# A nanobody against a DUF4314 domain-containing protein

The surface covered by this nanobody, on a DUF4314 domain-containing protein from Actinomycetes, consisted mostly of loops, with a short stretch of strand. It combined exposed tyrosine, leucine and isoleucine side chains with small polar residues and several acidic groups.

Target sequence: MTPGQRVRLIATSYPYTTLRPGVLGTVAFVDDLGTVHVDWDTGSNLGLIPGEDSWETLPTEKPEK

Starting nanobody: EVQLVESGGGLVQPGGSLRLSCAASGSISGVIIMAWYRQAPGKGRELVAGIGFLGSTKYADSVKGRFTISRDNAKNTLYLQMNSLRPEDTAVYYCAFDIPTAGNERDVKYWGQGTLVTVSS

All structures and binding outcomes here were computed, and none was measured. Numbering runs sequentially along each chain rather than following an antibody scheme. Each design was built on the running best, initially the starting nanobody, and compared with it. Edited residues always belong to the binder.

## 1. Positions 50, 53 and 107

Glycine 50 to isoleucine, phenylalanine 53 to methionine and aspartate 107 to tryptophan were predicted to diminish binding greatly. In CDR2, Gly50 had grazed target Leu33, while Phe53 had packed against target Tyr14 and Pro15. In CDR3, Asp107 had hydrogen-bonded to target Asn45 and Gly47. No reliable pose emerged, leaving the cause unresolved.

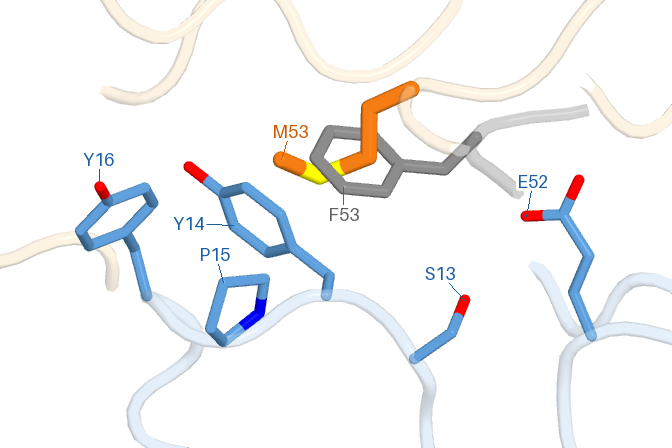
Phenylalanine 53 to methionine near target Tyr14, Pro15 and Glu52, with the old side chain gray, the new one orange and target residues blue. These views use one predicted model apiece and draw its polar contacts as dashes; the text follows the consensus of the predictions, so the two can differ.

## 2. Positions 52 and 100

With glycine 52 to phenylalanine and proline 100 to tryptophan, the design underperformed in silico. Gly52 had lain just within reach of target Ile49 and Glu52, and CDR3's Pro100 had rested on target Tyr14 and Leu46. The large rings may have crowded these sites, but the pose was too uncertain to tell.

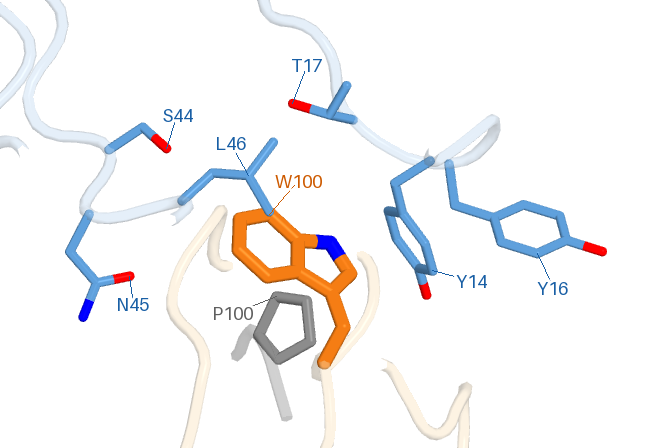
Proline 100 to tryptophan near target Tyr14, Thr17 and Leu46.

## 3. Positions 32, 106 and 107

Isoleucine 32 to glutamate, arginine 106 to lysine and aspartate 107 to glutamate underperformed badly in silico. CDR1's Ile32 had packed on target Tyr14 and Leu46, and Arg106 had bonded to the backbone of target Gly43. Adding negative charge against an acidic surface may have hurt, though no dependable pose showed this.

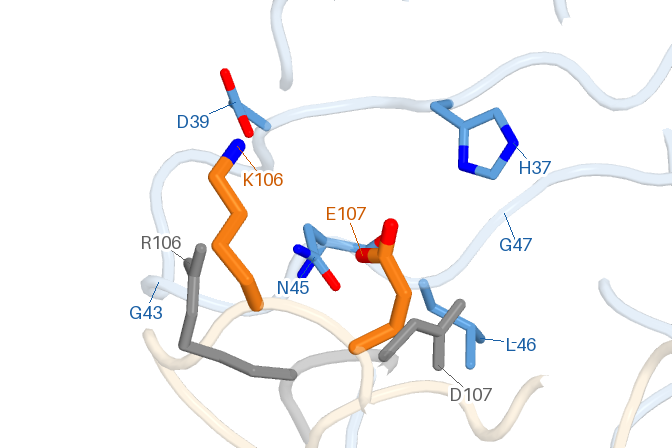
Aspartate 107 to glutamate and arginine 106 to lysine, overlaid on the earlier pose near target Gly43, Asn45 and Gly47.

## 4. Positions 53 and 58

A large drop in binding was predicted for phenylalanine 53 to serine with lysine 58 to tyrosine. Serine removed the ring that had covered target Tyr14 and Pro15. Tyrosine replaced a lysine that had touched target Leu33 and bonded to the Asp32 backbone. The new contacts could not be established.

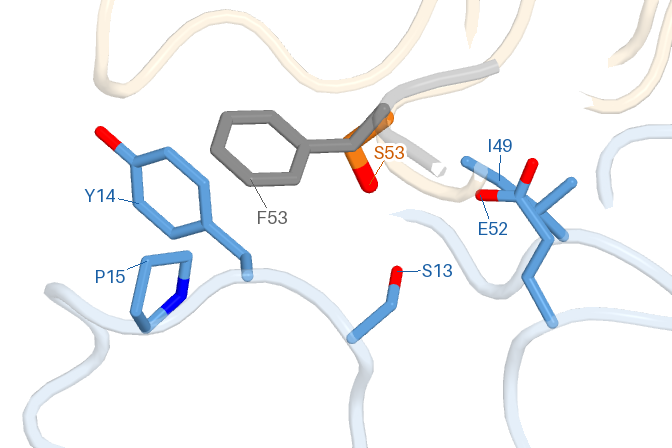
Phenylalanine 53 to serine, overlaid on the earlier pose near target Tyr14 and Pro15.

## 5. Positions 29, 53 and 106

Serine 29 to methionine, phenylalanine 53 to lysine and arginine 106 to threonine were predicted to diminish binding sharply. CDR1's Ser29 had hydrogen-bonded to target Tyr14, Phe53 had covered that ring, and Arg106 had leaned on target Asn45. Disturbing both Tyr14 partners was a possible cause, but the binder found no trustworthy placement.

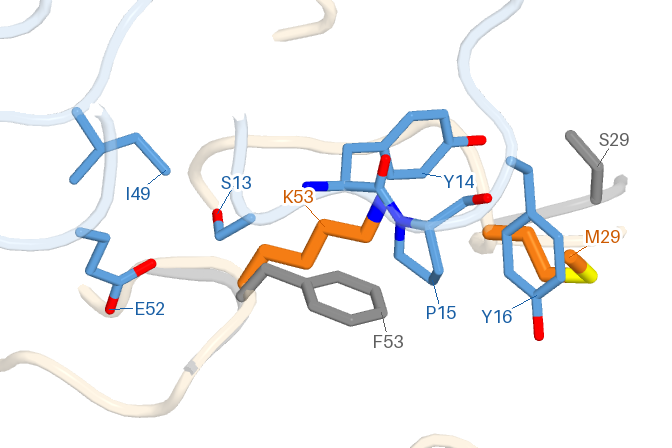
Phenylalanine 53 to lysine and serine 29 to methionine, overlaid on the earlier pose near target Tyr14, Pro15 and Tyr16.

## 6. Positions 56 and 100

Serine 56 to lysine with proline 100 to tyrosine underperformed in silico. CDR2's Lys56 lost serine's side-chain hydrogen bond to target Glu52, keeping the backbone one. Tyr100 retained proline's packing and also reached target Thr17 and Ser44, but nearby binder Glu105 and Asp107 lost bonds to target Ser44 and Gly47. The contacts did not single out either edit.

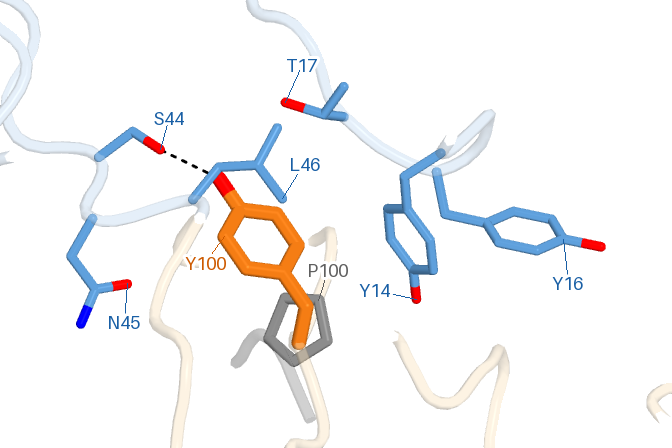
Proline 100 to tyrosine near target Tyr14, Thr17, Ser44 and Leu46.

## 7. Position 100

Proline 100 to leucine was predicted to boost binding, and this design became the running best. Leucine kept the packing on target Tyr14 and Leu46 and extended it to Thr17, while binder Ser29 and Phe53 gained contact with target Tyr16. A medium-sized hydrophobic side chain apparently filled this patch well enough to offset hydrogen bonds lost further along CDR3.

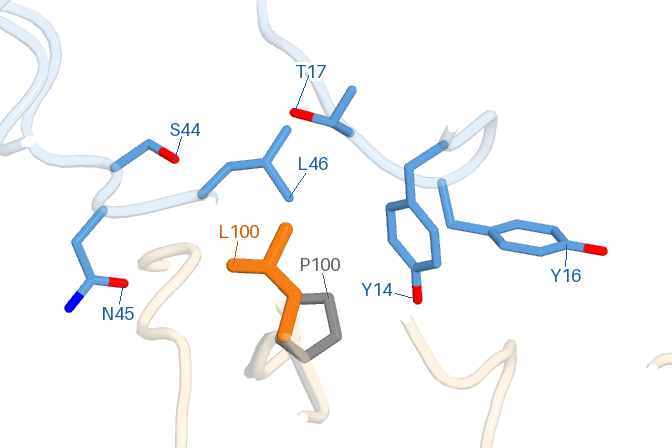
Proline 100 to leucine near target Tyr14, Thr17 and Leu46.

## 8. Positions 29 and 106

Serine 29 to glycine and arginine 106 to serine underperformed by a wide margin in silico. Gly29 gave up serine's contact with target Tyr16, while position 106 only brushed target Asn45 before and after. Binder Phe53 and Leu100 also slipped off target Tyr16 and Thr17, suggesting a looser fit along that loop.

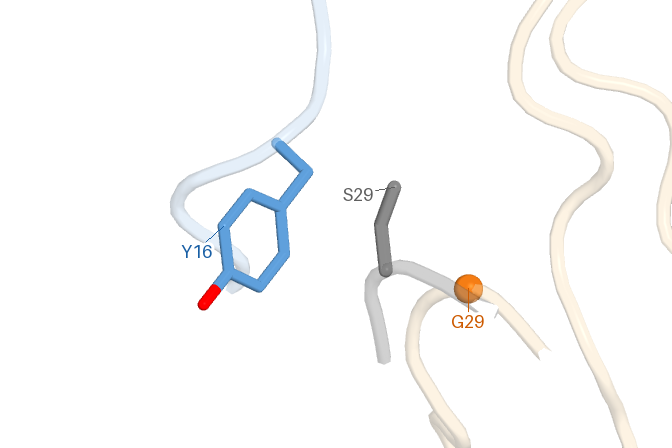
Serine 29 to glycine beside target Tyr16.

## 9. Positions 50 and 105

Glycine 50 to tryptophan with glutamate 105 to leucine was predicted to diminish binding severely. Glu105 in CDR3 had hydrogen-bonded to target Thr17, Thr18 and Ser44, which leucine's side chain cannot do. Tryptophan also added bulk near target Leu33. Without a credible pose, either explanation remained possible.

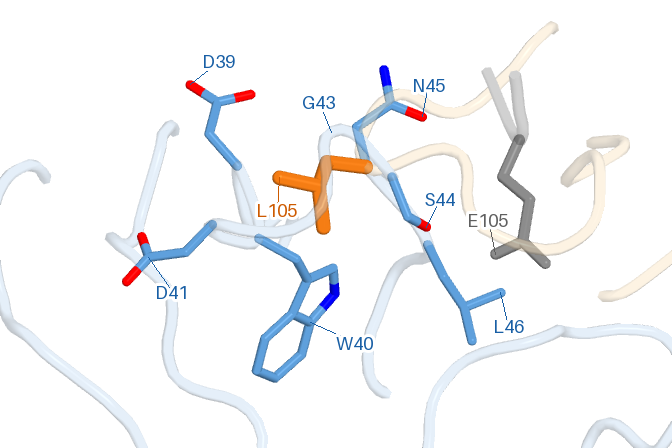
Glutamate 105 to leucine, overlaid on the earlier pose near target Gly43, Ser44 and Asn45.

## 10. Positions 105 and 107

Predicted binding fell steeply with glutamate 105 to tyrosine and aspartate 107 to histidine. Tyr105 kept only its backbone bond to target Asn45, losing the network with Thr17, Thr18 and Ser44. His107 bonded to target Asn45 and Gly47, much as aspartate had in the starting nanobody. This pointed toward the missing carboxylate at 105, a good partner for clustered hydroxyls.

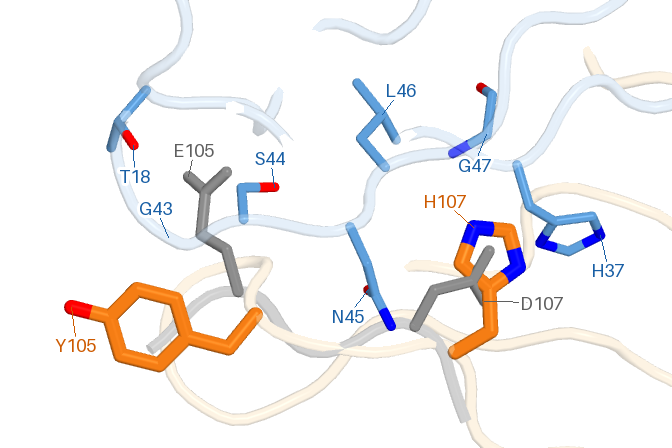
Glutamate 105 to tyrosine and aspartate 107 to histidine near target Thr18, Ser44, Asn45 and Gly47.

## 11. Positions 33, 50 and 100

Isoleucine 33 to phenylalanine, glycine 50 to alanine and leucine 100 to asparagine underperformed heavily in silico. The first two added bulk, where CDR1's Ile33 had met target Thr35 and Ile49 and where Gly50 had neared target Leu33. Asparagine brought polarity to the hydrophobic patch at target Tyr14 and Leu46. The resulting pose was unreliable.

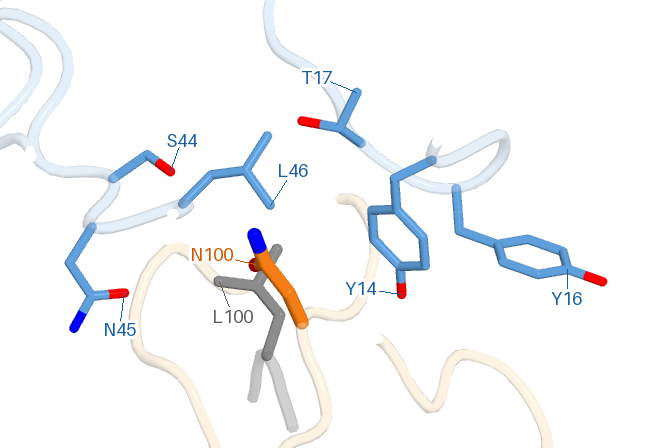
Leucine 100 to asparagine near target Tyr14, Thr17 and Leu46.

## 12. Positions 32, 55 and 105

Isoleucine 32 to leucine, glycine 55 to serine and glutamate 105 to glutamine were predicted to diminish binding greatly. These modest edits reshaped a contact with target Tyr14 and Leu46, restricted a CDR2 backbone bonded to target Glu52, and neutralized the partner of target Thr17, Thr18 and Ser44. No convincing pose revealed which mattered.

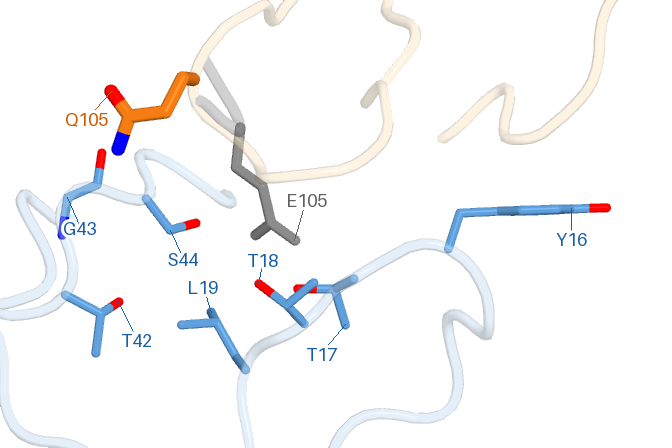
Glutamate 105 to glutamine near target Thr17, Thr18 and Ser44.

## 13. Positions 98 and 109

Aspartate 98 to glutamate with lysine 109 to arginine, both in CDR3, outperformed the running best in silico and replaced it. Glu98 stayed close to the like charge of target Asp31. Whereas Lys109 had made no lasting contact, Arg109 formed a salt bridge with that aspartate. The bridge plausibly eased the repulsion, although neither edit was tested alone.

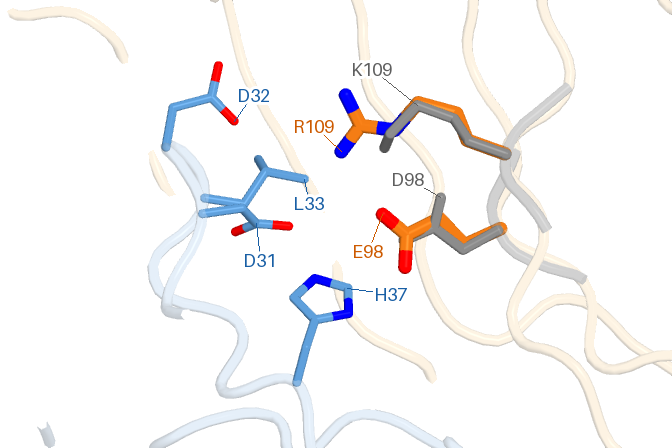
Aspartate 98 to glutamate and lysine 109 to arginine near target Asp31, Asp32 and Leu33.

## 14. Positions 53, 55 and 106

Phenylalanine 53 to tryptophan, glycine 55 to proline and arginine 106 to phenylalanine underperformed markedly in silico. Tryptophan enlarged the ring facing target Tyr14 and Pro15, and proline removed a backbone NH where Gly55 had bonded to target Glu52. Arg106 had had little contact to lose. An uncertain pose left the individual effects unknown.

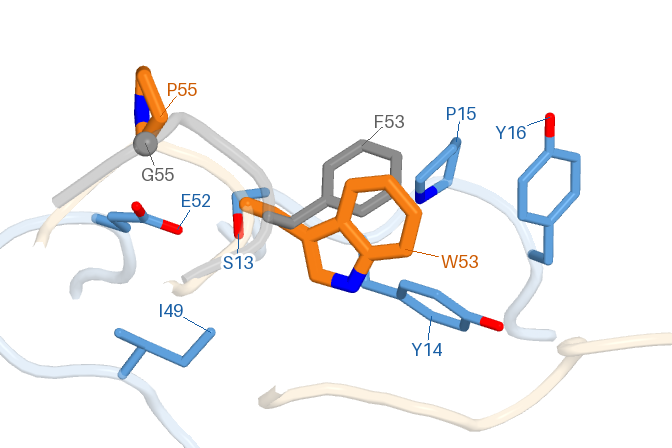
Phenylalanine 53 to tryptophan and glycine 55 to proline, overlaid on the earlier pose near target Tyr14, Pro15 and Glu52.

## 15. Positions 32 and 52

Isoleucine 32 to arginine with glycine 52 to lysine was predicted to diminish binding sharply. Arg32 kept isoleucine's packing and added a salt bridge to target Asp53, while Lys52 reached target Ile49 and the Leu33 backbone. Binder Ser29, Ala35 and Gly55 lost contacts, but these shifts did not clearly explain so large a drop.

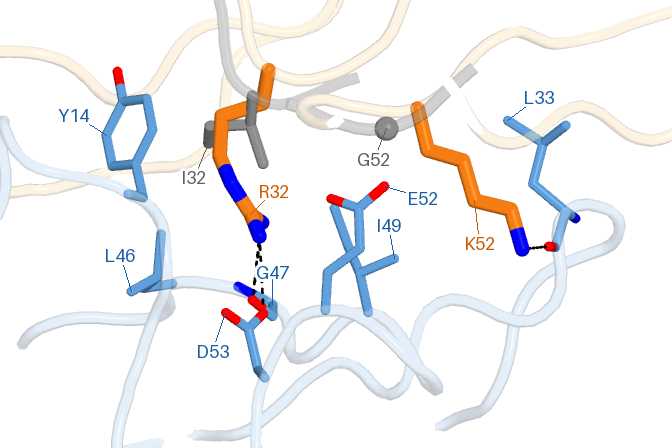
Isoleucine 32 to arginine and glycine 52 to lysine near target Leu33, Ile49 and Asp53.

## 16. Position 32

On its own, isoleucine 32 to arginine underperformed badly in silico. Arginine still packed on target Tyr14 and Leu46 and bonded to the Gly47 backbone, but formed no salt bridge. An unpaired charge in a hydrophobic site may have contributed, though pairing it had not been enough in design 15.

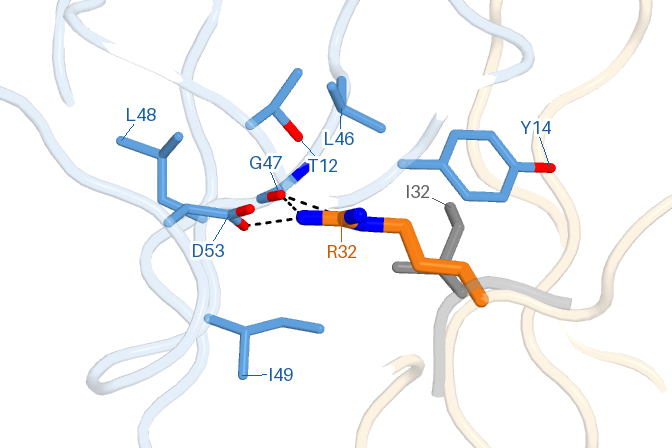
Isoleucine 32 to arginine near target Tyr14, Leu46, Gly47 and Asp53.

## 17. Positions 32, 52 and 107

Isoleucine 32 to arginine, glycine 52 to lysine and aspartate 107 to proline were together predicted to boost binding, giving a new running best. Arg32 bridged to target Asp53 and bonded to Ser13 and Gly47. Lys52 lay along target Ile49 and Glu52, bonding to the Pro50 backbone. Pro107 traded aspartate's bonds to target Asn45 and Gly47 for packing on His37.

Only this proline distinguished the design from design 15, so it made the difference in that background. It may have reshaped CDR3 and removed a competitor of Arg32 for target Gly47.

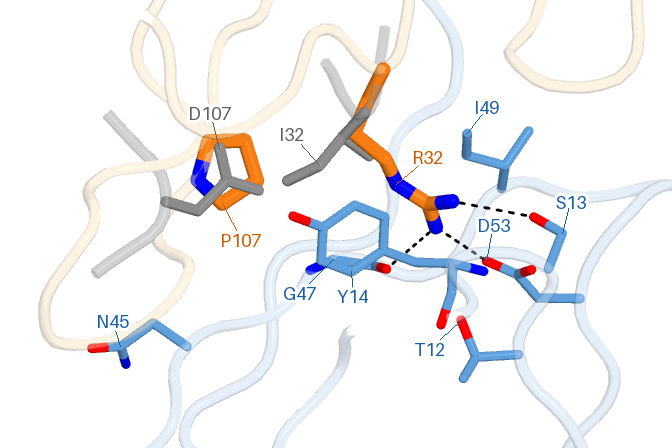
Isoleucine 32 to arginine and aspartate 107 to proline near target Ser13, Tyr14, Gly47 and Asp53.

## The resulting nanobody

Design 17 was the overall best and far outperformed the start in silico, with a confidently modelled interface. It carried Arg32, Lys52, Glu98, Leu100, Pro107 and Arg109.

Its sequence: EVQLVESGGGLVQPGGSLRLSCAASGSISGVRIMAWYRQAPGKGRELVAGIKFLGSTKYADSVKGRFTISRDNAKNTLYLQMNSLRPEDTAVYYCAFEILTAGNERPVRYWGQGTLVTVSS

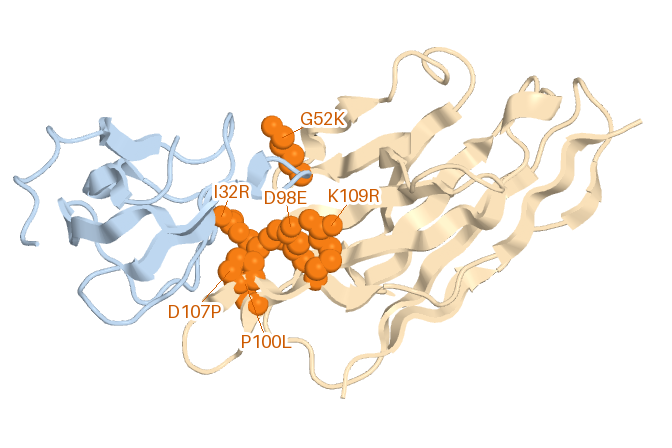
The whole final complex, with the target pale blue, the binder pale orange and side chains that differ from the start as orange spheres.

## What this target wants

The predictions favored hydrophobic cover for target Tyr14, Pro15 and Leu46, supplied by binder Phe53 and Leu100. They also favored a glutamate at binder position 105 for the hydroxyls of target Thr17, Thr18 and Ser44. Binder Phe53, Leu54 and Ser56 held target Glu52 through hydrogen bonds, while binder Ile33, Tyr37 and Leu47 packed around target Leu33.

Positive charge was favored in specific settings. Binder Arg109, introduced with Glu98, ended up pairing with target Asp31 and Asp32. Binder Arg32 paired with target Asp53 but was favored only alongside both Lys52 and Pro107.

The predictions argued against introducing Arg32 alone. Designs that replaced binder Phe53, Glu105, Ser29, Gly50, Gly55 or Arg106, or put an aromatic ring at position 100, also fared worse. All of those carried several edits, so they support caution at these positions without establishing the cost of any one change.